The target is RNA 2',3'-cyclic phosphodiesterase from Hyphomonadaceae.

Target sequence: MIRLFAGLPVPGDIADRLEPLQKGVDGARWRDRSHFHVTLGFFGEMTEPVAEELDAEIGELSPPQFDLEIEGVGWFGRKEPSSLFATVKRSPVLDQLAGDCRKAAARIGLSPDAKPFKPHITLAYLNNVQLEAAMTWSERWQVLRAGPWTADRFHLFESITREGKKSIYEPVADYPLGG

Starting binder sequence: GNWVIISVEAYKFGDDTWFSVVVEKEDDDDDEDVEEEIRIIIRKLWKAAIKAIEKFDEEEEEDGDKEIDVRIRVKINLDDDDEEEEIVVEVEIE

Here is the predicted structure of the unmutated complex.
């Protein structure tokens, strides 16, 4: 069984803009910049033959290149904050790509995560962090803006879960955008 | 004038919640008094958005997952003697 998701990479100059935010919250497990990404769709666990079908279906997509832009920050979790993130501005092309990836998975019988598309870049996973701390961190960085940058490819990533540790993401397929 | 736009979002889908903020300022100067005022406003807006989510959550006992999205946008003119604020509140429940 292999766990896959589709995602856009974050270039080094954008990661340079994000790293200064990765401080000031006790209990934060700050992500290494090599793992920054924008998730397009999470497909769950599957067999390797099904993963090959998914790769083929996603490979049939012909999405254009488009720009990405970071606007602001936030967090997940109401009573127990679970992660801190930078917000990625929505756009019609980004929404379409995320939707097309989820449709490709559905066509081969996968059940992609039904959560609405909220593009973001996770900066930390949180353990035992108070709501006040997430609010204070977000207030500090409310003016964050980065980009635009051109997305010229996306990947299938394998998500490898380690007990009590953050997931490891390994690219297993690469798809150029706009030709 | 000297304006500030503060945008906050509080979002709920099932057990998942999301909170975000972005501020746009006409002048990017780091005036400490302005920054403190912005932080106070952001905190109040988030508390209001959280209360709104809790109120709709109590009132919505339906089958299936509901999406609650509270977006508050406030535009403030910092140099105007008039206290004219434009406040846009959007709430979507599906």
């Amino acid at each position: 069984m292999i766990r896959l998701f589709a995602g856009l990479p974050v270039p080094g100059d954008i990661a340079d803009r994000l790293e200064p935010l990765q401080k000031g919250v006790d209990g934060a497990r700050w992500r290494d910049r090599s793992h920054f990404h924008v998730t397009l769709g999470f497909f769950g666990e599957m067999t390797e033959p099904v993963a090959e079908e998914l790769d083929a279906e996603i490979g049939e997509l012909s999405p254009p290149q488009f720009d990405l832009e970071i606007e602001g920050v936030g967090w997940f979790g109401r009573k127990e904050p679970s992660s801190l993130f930078a917000t990625v501005k929505r756009s019609p092309v980004l929404d379409q790509l995320a939707g097309d990836c989820r449709k490709a998975a559905a066509r081969i019988g996968l059940s992609p995560d039904a959560k609405p598309f909220k593009p973001h870049i996770t900066l930390a996973y949180l353990n035992n962090v108070q709501l006040e701390a997430a609010m204070t961190w977000s207030e500090r960085w409310q003016v964050l803006r980065a980009g635009p940058w051109t997305a010229d490819r996306f990947h299938l990533f394998e998500s490898i879960t380690r007990e009590g540790k953050k997931s490891i993401y390994e690219p297993v397929a690469d798809y150029p955008l706009g030709g | 004038g000297n304006w500030v736009i503060i945008s906050v979002e509080a979002y709920k889908f099932g057990d998942d919640t999301w909170f975000s903020v972005v501020v746009e300022k006409e002048d990017d100067d780091d005036d400490e008094d302005v920054e403190e005022e912005i932080r106070i406003i952001i905190r109040k807006l988030w508390k209001a958005a959280i209360k709104a989510i809790e109120k709709f959550d109590e009132e919505e006992e339906e089958d299936g997952d509901k999406e609650i999205d509270v977006r508050i946008r406030v535009k403030i003119n910092l140099d105007d003697d008039d206290e004219e604020e434009e406040i846009v509140v959007e709430v979507e429940i599906e």

Every structure and binding effect described here is a computational prediction, not a measurement.

What happens when the starting binder, our first reference, takes the changes F13V/R43I? The modelled interaction gets much weaker, and the variant has no reliable bound position. In the reference, F13 on the first strand rests against target K115 and P116. R43, on the binder's helix, forms salt bridges with target E132 and E139, hydrogen-bonds to T136 and touches M135. Isoleucine cannot supply those polar contacts, but this pair does not separate the two changes.

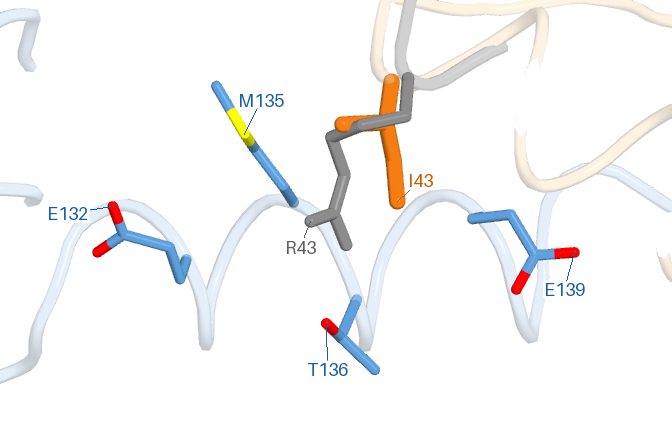
R43I is shown near target E132, M135, T136 and E139, with the old side chain gray, the new one orange and target residues blue. Dashes in these pictures mark polar contacts in a single prediction; the discussion ignores those that don't recur across predictions.

How does F19L/R39K fare? It is predicted to bind far more weakly, with no dependable placement. F19, on the binder's second strand, pairs its backbone with target W75 and lays its ring against W75 and R78, while helix residue R39 touches target E139. Losing the flat aromatic surface or shortening the basic side chain could each contribute.

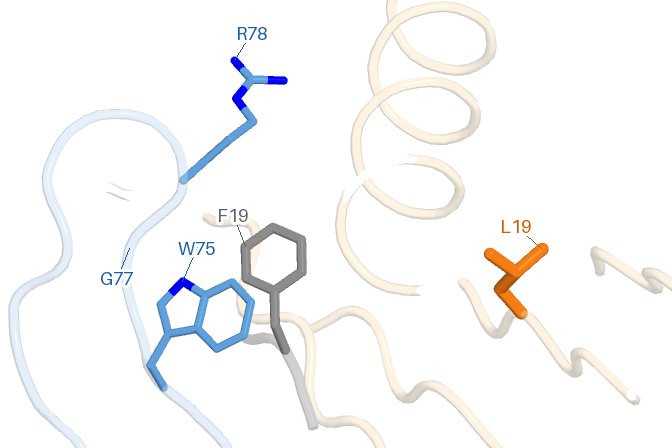
F19L is overlaid on the reference pose beside target W75, G77 and R78.

What does R43Y do? The predicted effect is strongly negative, and the binder's position becomes uncertain. Tyrosine can donate a hydrogen bond but has no positive charge to offer target E132 and E139, which probably makes it a poor substitute for arginine.

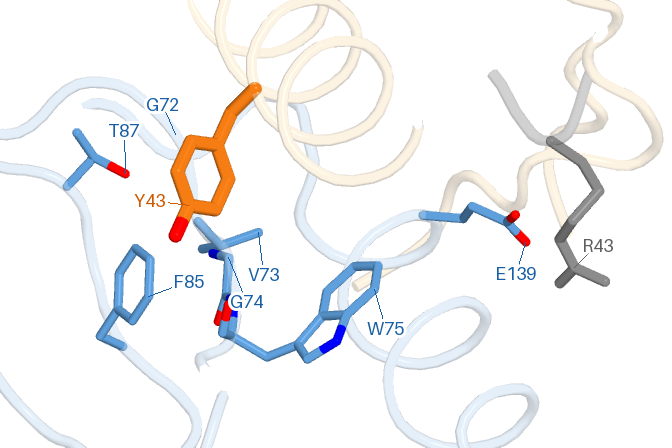
R43Y is overlaid on the reference pose, with target G72, V73, G74, W75, F85, T87 and E139 drawn.

What comes of V21T? The modelled interaction weakens sharply, leaving no trustworthy complex. V21, on the binder's second strand, makes backbone hydrogen bonds with target V73 and fits against S138 and Q142. Threonine has nearly the same shape, so the likely cost is a hydroxyl placed where a methyl group was enclosed.

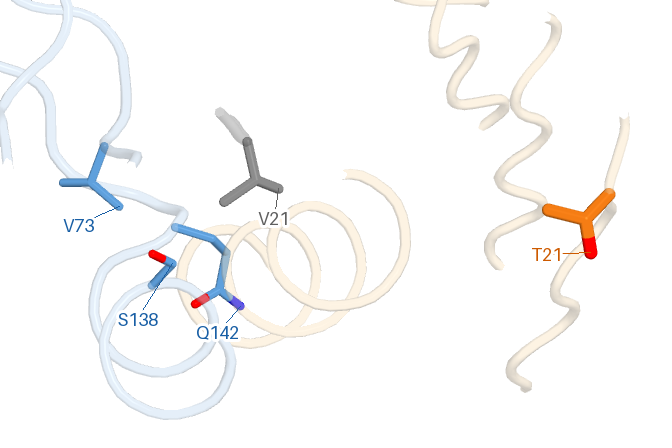
V21T is overlaid on the reference pose near target V73, S138 and Q142.

What is the effect of E9N/E54I? This variant is predicted to bind much more weakly and cannot be placed with confidence. Binder E9, on the first strand, has a salt bridge with target K118, and helix residue E54 just grazes target R78. Both changes remove negative charge near basic target residues, a plausible cause that cannot be assigned to either alone.

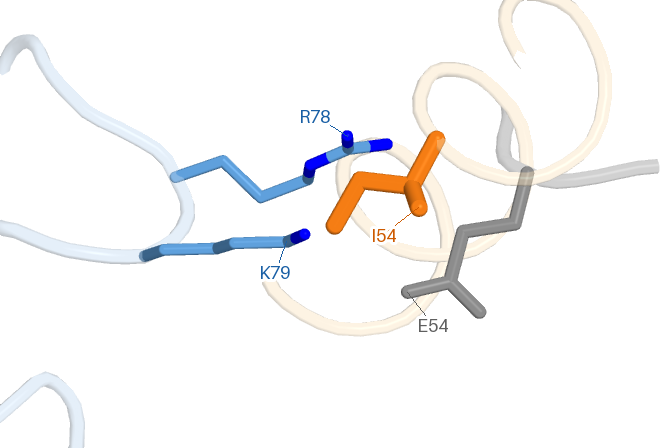
E54I is overlaid on the reference pose near target R78 and K79.

How does the binder respond to I42M? The predicted effect is negative. On the binder's helix, methionine touches target E139 and Q142 just as isoleucine does, so the contacts do not explain the loss. The more flexible side chain may cost more to hold in place.

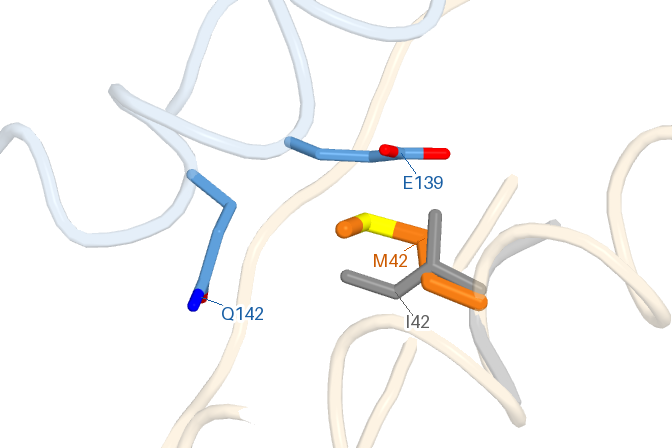
I42M is shown beside target E139 and Q142.

What follows from F19W/W46I? The modelled interaction becomes far weaker, with no convincing bound arrangement. Binder W46 reaches from the helix across target W75, M135, S138 and E139, a surface isoleucine is too small to cover. The larger ring at binder position 19 also sits next to target W75, so either change could disturb this patch.

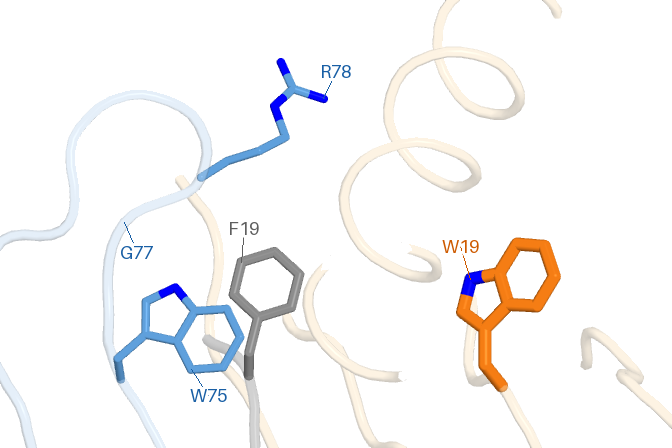
F19W is overlaid on the reference pose beside target W75, G77 and R78.

What does R43I do by itself? It is predicted to bind much more weakly. Isoleucine still touches target M135 but loses the salt bridges to E132 and E139 and the hydrogen bond to T136. Elsewhere, binder V22 leaves target G72, and binder E24 comes close to the like-charged target E71. Together with R43Y, this suggests that the position needs arginine's charged tip, and that R43I could account for the loss with F13V/R43I.

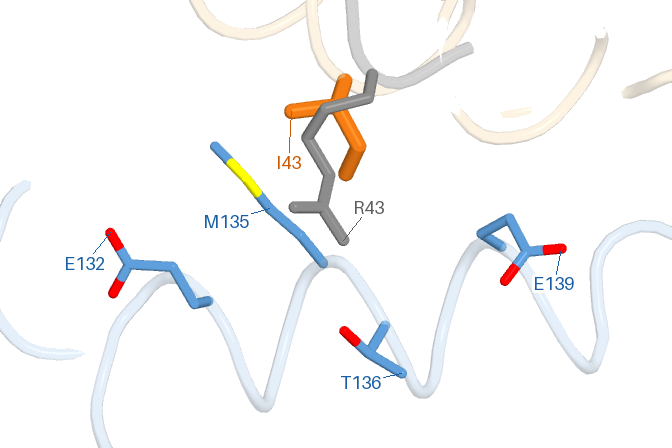
R43I is shown with target E132, M135, T136 and E139.

Where does V23M/R39K lead? The predicted effect is heavily negative, and no bound position is well supported. Binder V23, on the second strand, pairs its backbone with target Q142 and touches Q142 and V143. Methionine may be too long here, but R39K has also appeared in another much weaker variant and could be responsible.

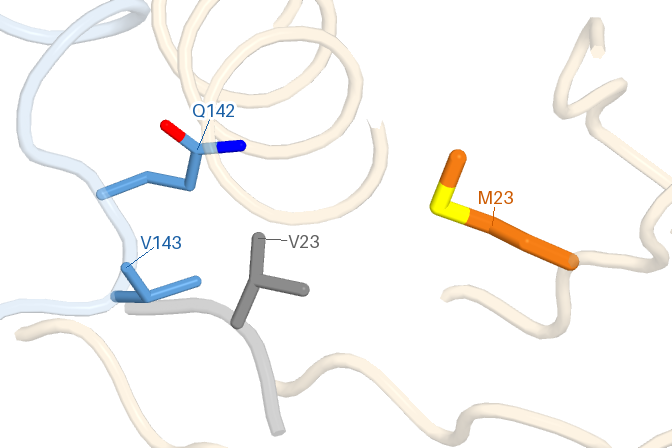
V23M is overlaid on the reference pose near target Q142 and V143.

And what about V23T? The modelled interaction gets stronger, and this variant becomes the reference. Threonine keeps the backbone pairing with target Q142 and the contacts with Q142 and V143, while a salt bridge appears between binder D57 and target R78. The local contacts do not explain the gain, though a hydroxyl may suit the neighboring glutamine.

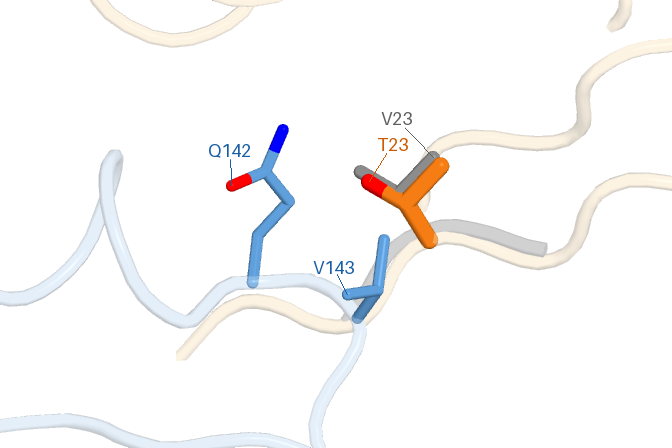
V23T is shown beside target Q142 and V143.

How does W18I/V21S compare with this reference? It is predicted to bind far more weakly, without a credible bound position. Binder W18, on the second strand, lies against target F76, F85 and K118, and isoleucine offers them much less surface. Serine makes binder position 21 smaller and polar, echoing V21T, so both changes may contribute.

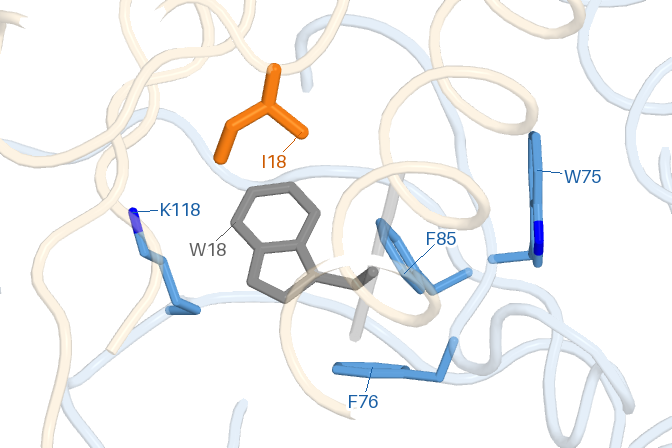
W18I is overlaid on the reference pose among target W75, F76, F85 and K118.

What results from D57L? The modelled interaction gets weaker. The aspartate on the binder's helix forms a salt bridge with target R78, which leucine only brushes. Binder F19 also loses contact with R78, and binder I42 with target E139 and Q142. New contacts from binder S20, V21 and I50 to target T87, V73 and W75, respectively, apparently fail to compensate.

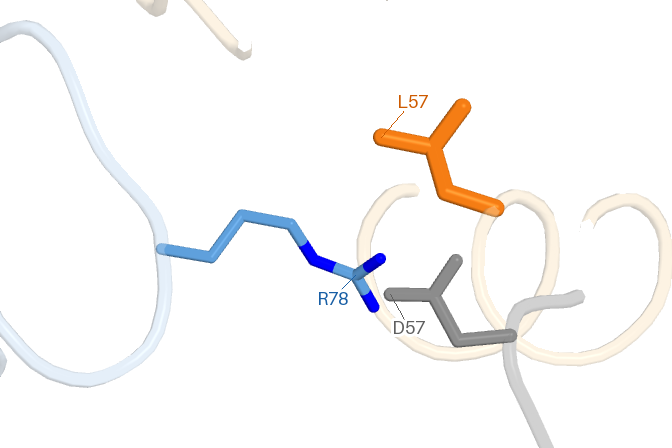
D57L is shown near target R78, with the old binder overlaid on the new pose.

What happens with F19W alone? Its predicted effect is negative. Tryptophan keeps the backbone pairing and side-chain contact with target W75 and adds a hydrogen bond to the backbone of G77, but it no longer rests against R78. Phenylalanine seems to fit better between W75 and R78, so an added hydrogen bond need not be a net gain.

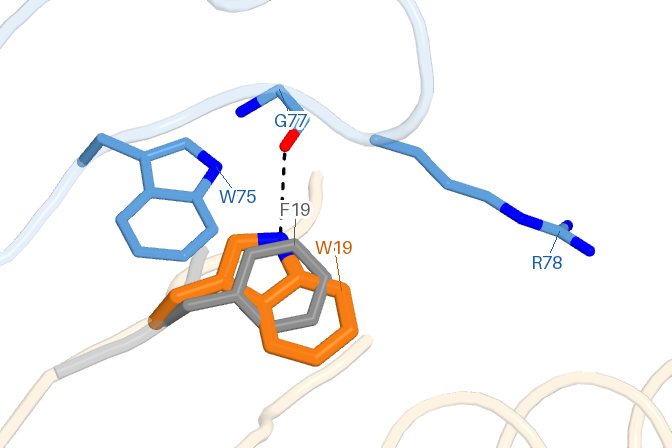
F19W is shown with target W75, G77 and R78.

What does F13K/A48I bring? This variant is predicted to bind more tightly and becomes the reference, carrying V23T along. Binder F13 lay against target K115 and P116, whereas the lysine only skims P116. Helix position 48 has no lasting target contact with either side chain, and binder T17 shifts its side-chain contact from target R78 to G77. The contacts do not explain the gain, and neither change can be credited alone.

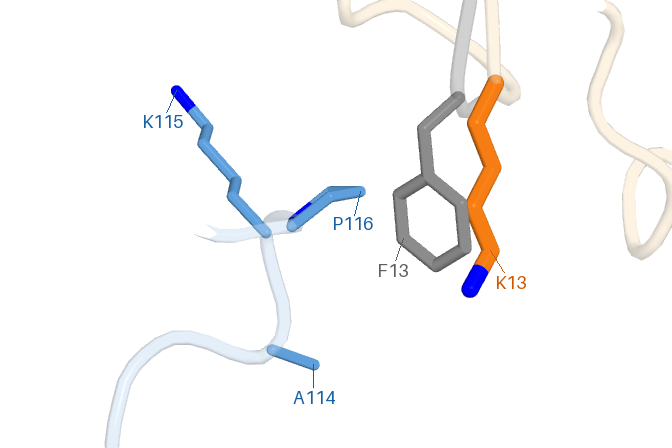
F13K is shown near target A114, K115 and P116.

How does F19T turn out? The modelled interaction is much weaker, and the binder has no reliable placement. Threonine suits a strand but is too small to replace the ring against target W75 and R78. Since tryptophan also weakens predicted binding, this site appears sensitive to size and shape.

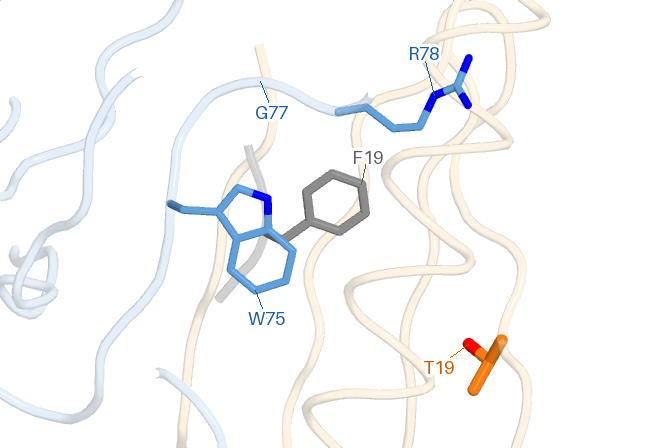
F19T is overlaid on the reference pose beside target W75, G77 and R78.

What is the outcome of D16F/D57L? The predicted effect is strongly negative, with the bound arrangement left in doubt. Binder D16, on the second strand, forms a salt bridge with target K115, as binder D57 does with target R78, and neither replacement can keep its bridge. D57L alone cost less on the previous reference, which suggests that D16F adds to the loss.

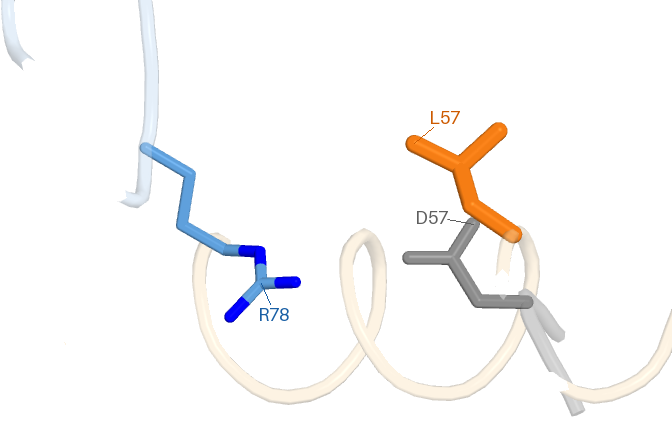
D57L is overlaid on the reference pose near target R78.

What does T17V do? Predicted binding stays about the same, and the reference is kept. On the binder's second strand, valine preserves both the backbone pairing and the side-chain contact with target G77, so the hydroxyl seems dispensable. Added contacts from binder D16, S20 and I53 to target P116, F85 and R78, respectively, bring no clear benefit.

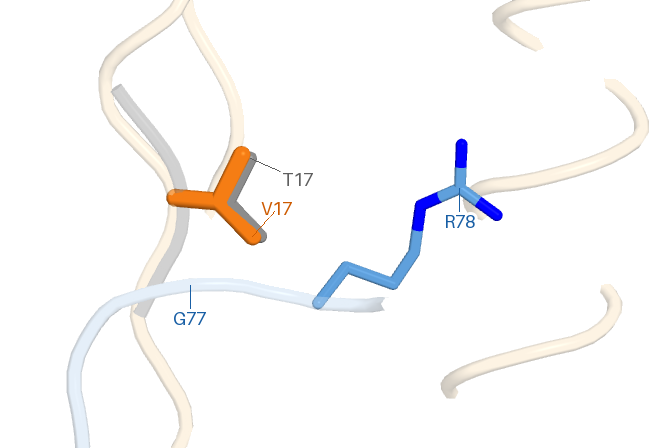
T17V is shown beside target G77 and R78.

How does D16F/F19Y perform? It is predicted to bind much more weakly, and its position on the target is uncertain. D16F removes the charge that pairs with target K115, while F19Y adds a hydroxyl to the ring near target W75 and R78. Neither is tested alone, so their shares are unknown.

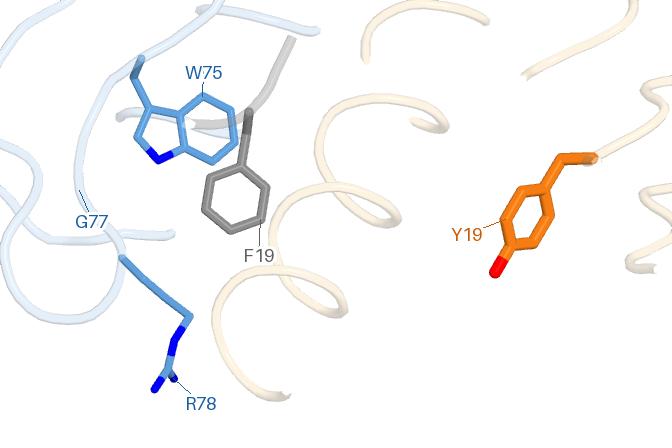
F19Y is overlaid on the reference pose near target W75, G77 and R78.

The best design overall carries F13K/V23T/A48I. It is predicted to bind more tightly than the starting binder, and its interface is modelled with confidence.

Final binder sequence: GNWVIISVEAYKKGDDTWFSVVTEKEDDDDDEDVEEEIRIIIRKLWKIAIKAIEKFDEEEEEDGDKEIDVRIRVKINLDDDDEEEEIVVEVEIE

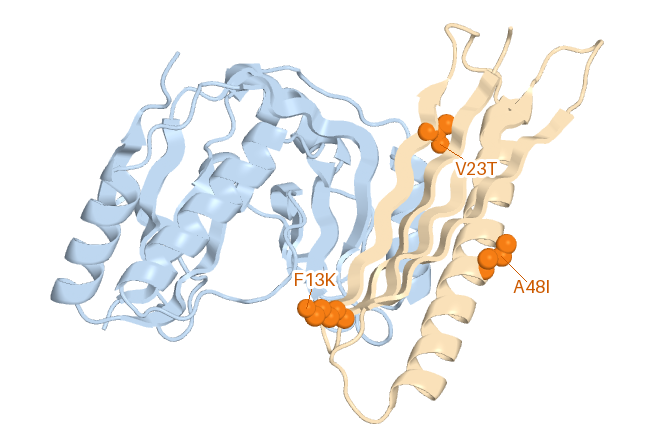
The final complex shows the target in pale blue and the binder in pale orange, with side chains that differ from the start as orange spheres.

What does this target want from a binder? The predictions favor a strand whose backbone pairs with target G77, W75, V73 and Q142 through binder positions 17, 19, 21 and 23. Position 17 accepts threonine or valine, 19 prefers phenylalanine, and 21 prefers nonpolar valine. Position 23 prefers threonine, which also hydrogen-bonds to target Q142 in the final model. Binder W18 covers target F76 and F85, and binder W46 covers target W75 and M135, though both were changed only in pairs. Binder I42 is favored over methionine beside target E139 and Q142.

Around this core, the predictions favor complementary charges, most clearly binder R43 facing target E132 and E139, and binder D57 facing target R78. Binder D16, E24 and E54 also pair with target K115, R145 and R78, respectively, without being tested singly. The changes to avoid, by these predictions, are uncharged replacements at binder positions 43 and 57, a polar side chain at 21, and a larger or smaller one at 19.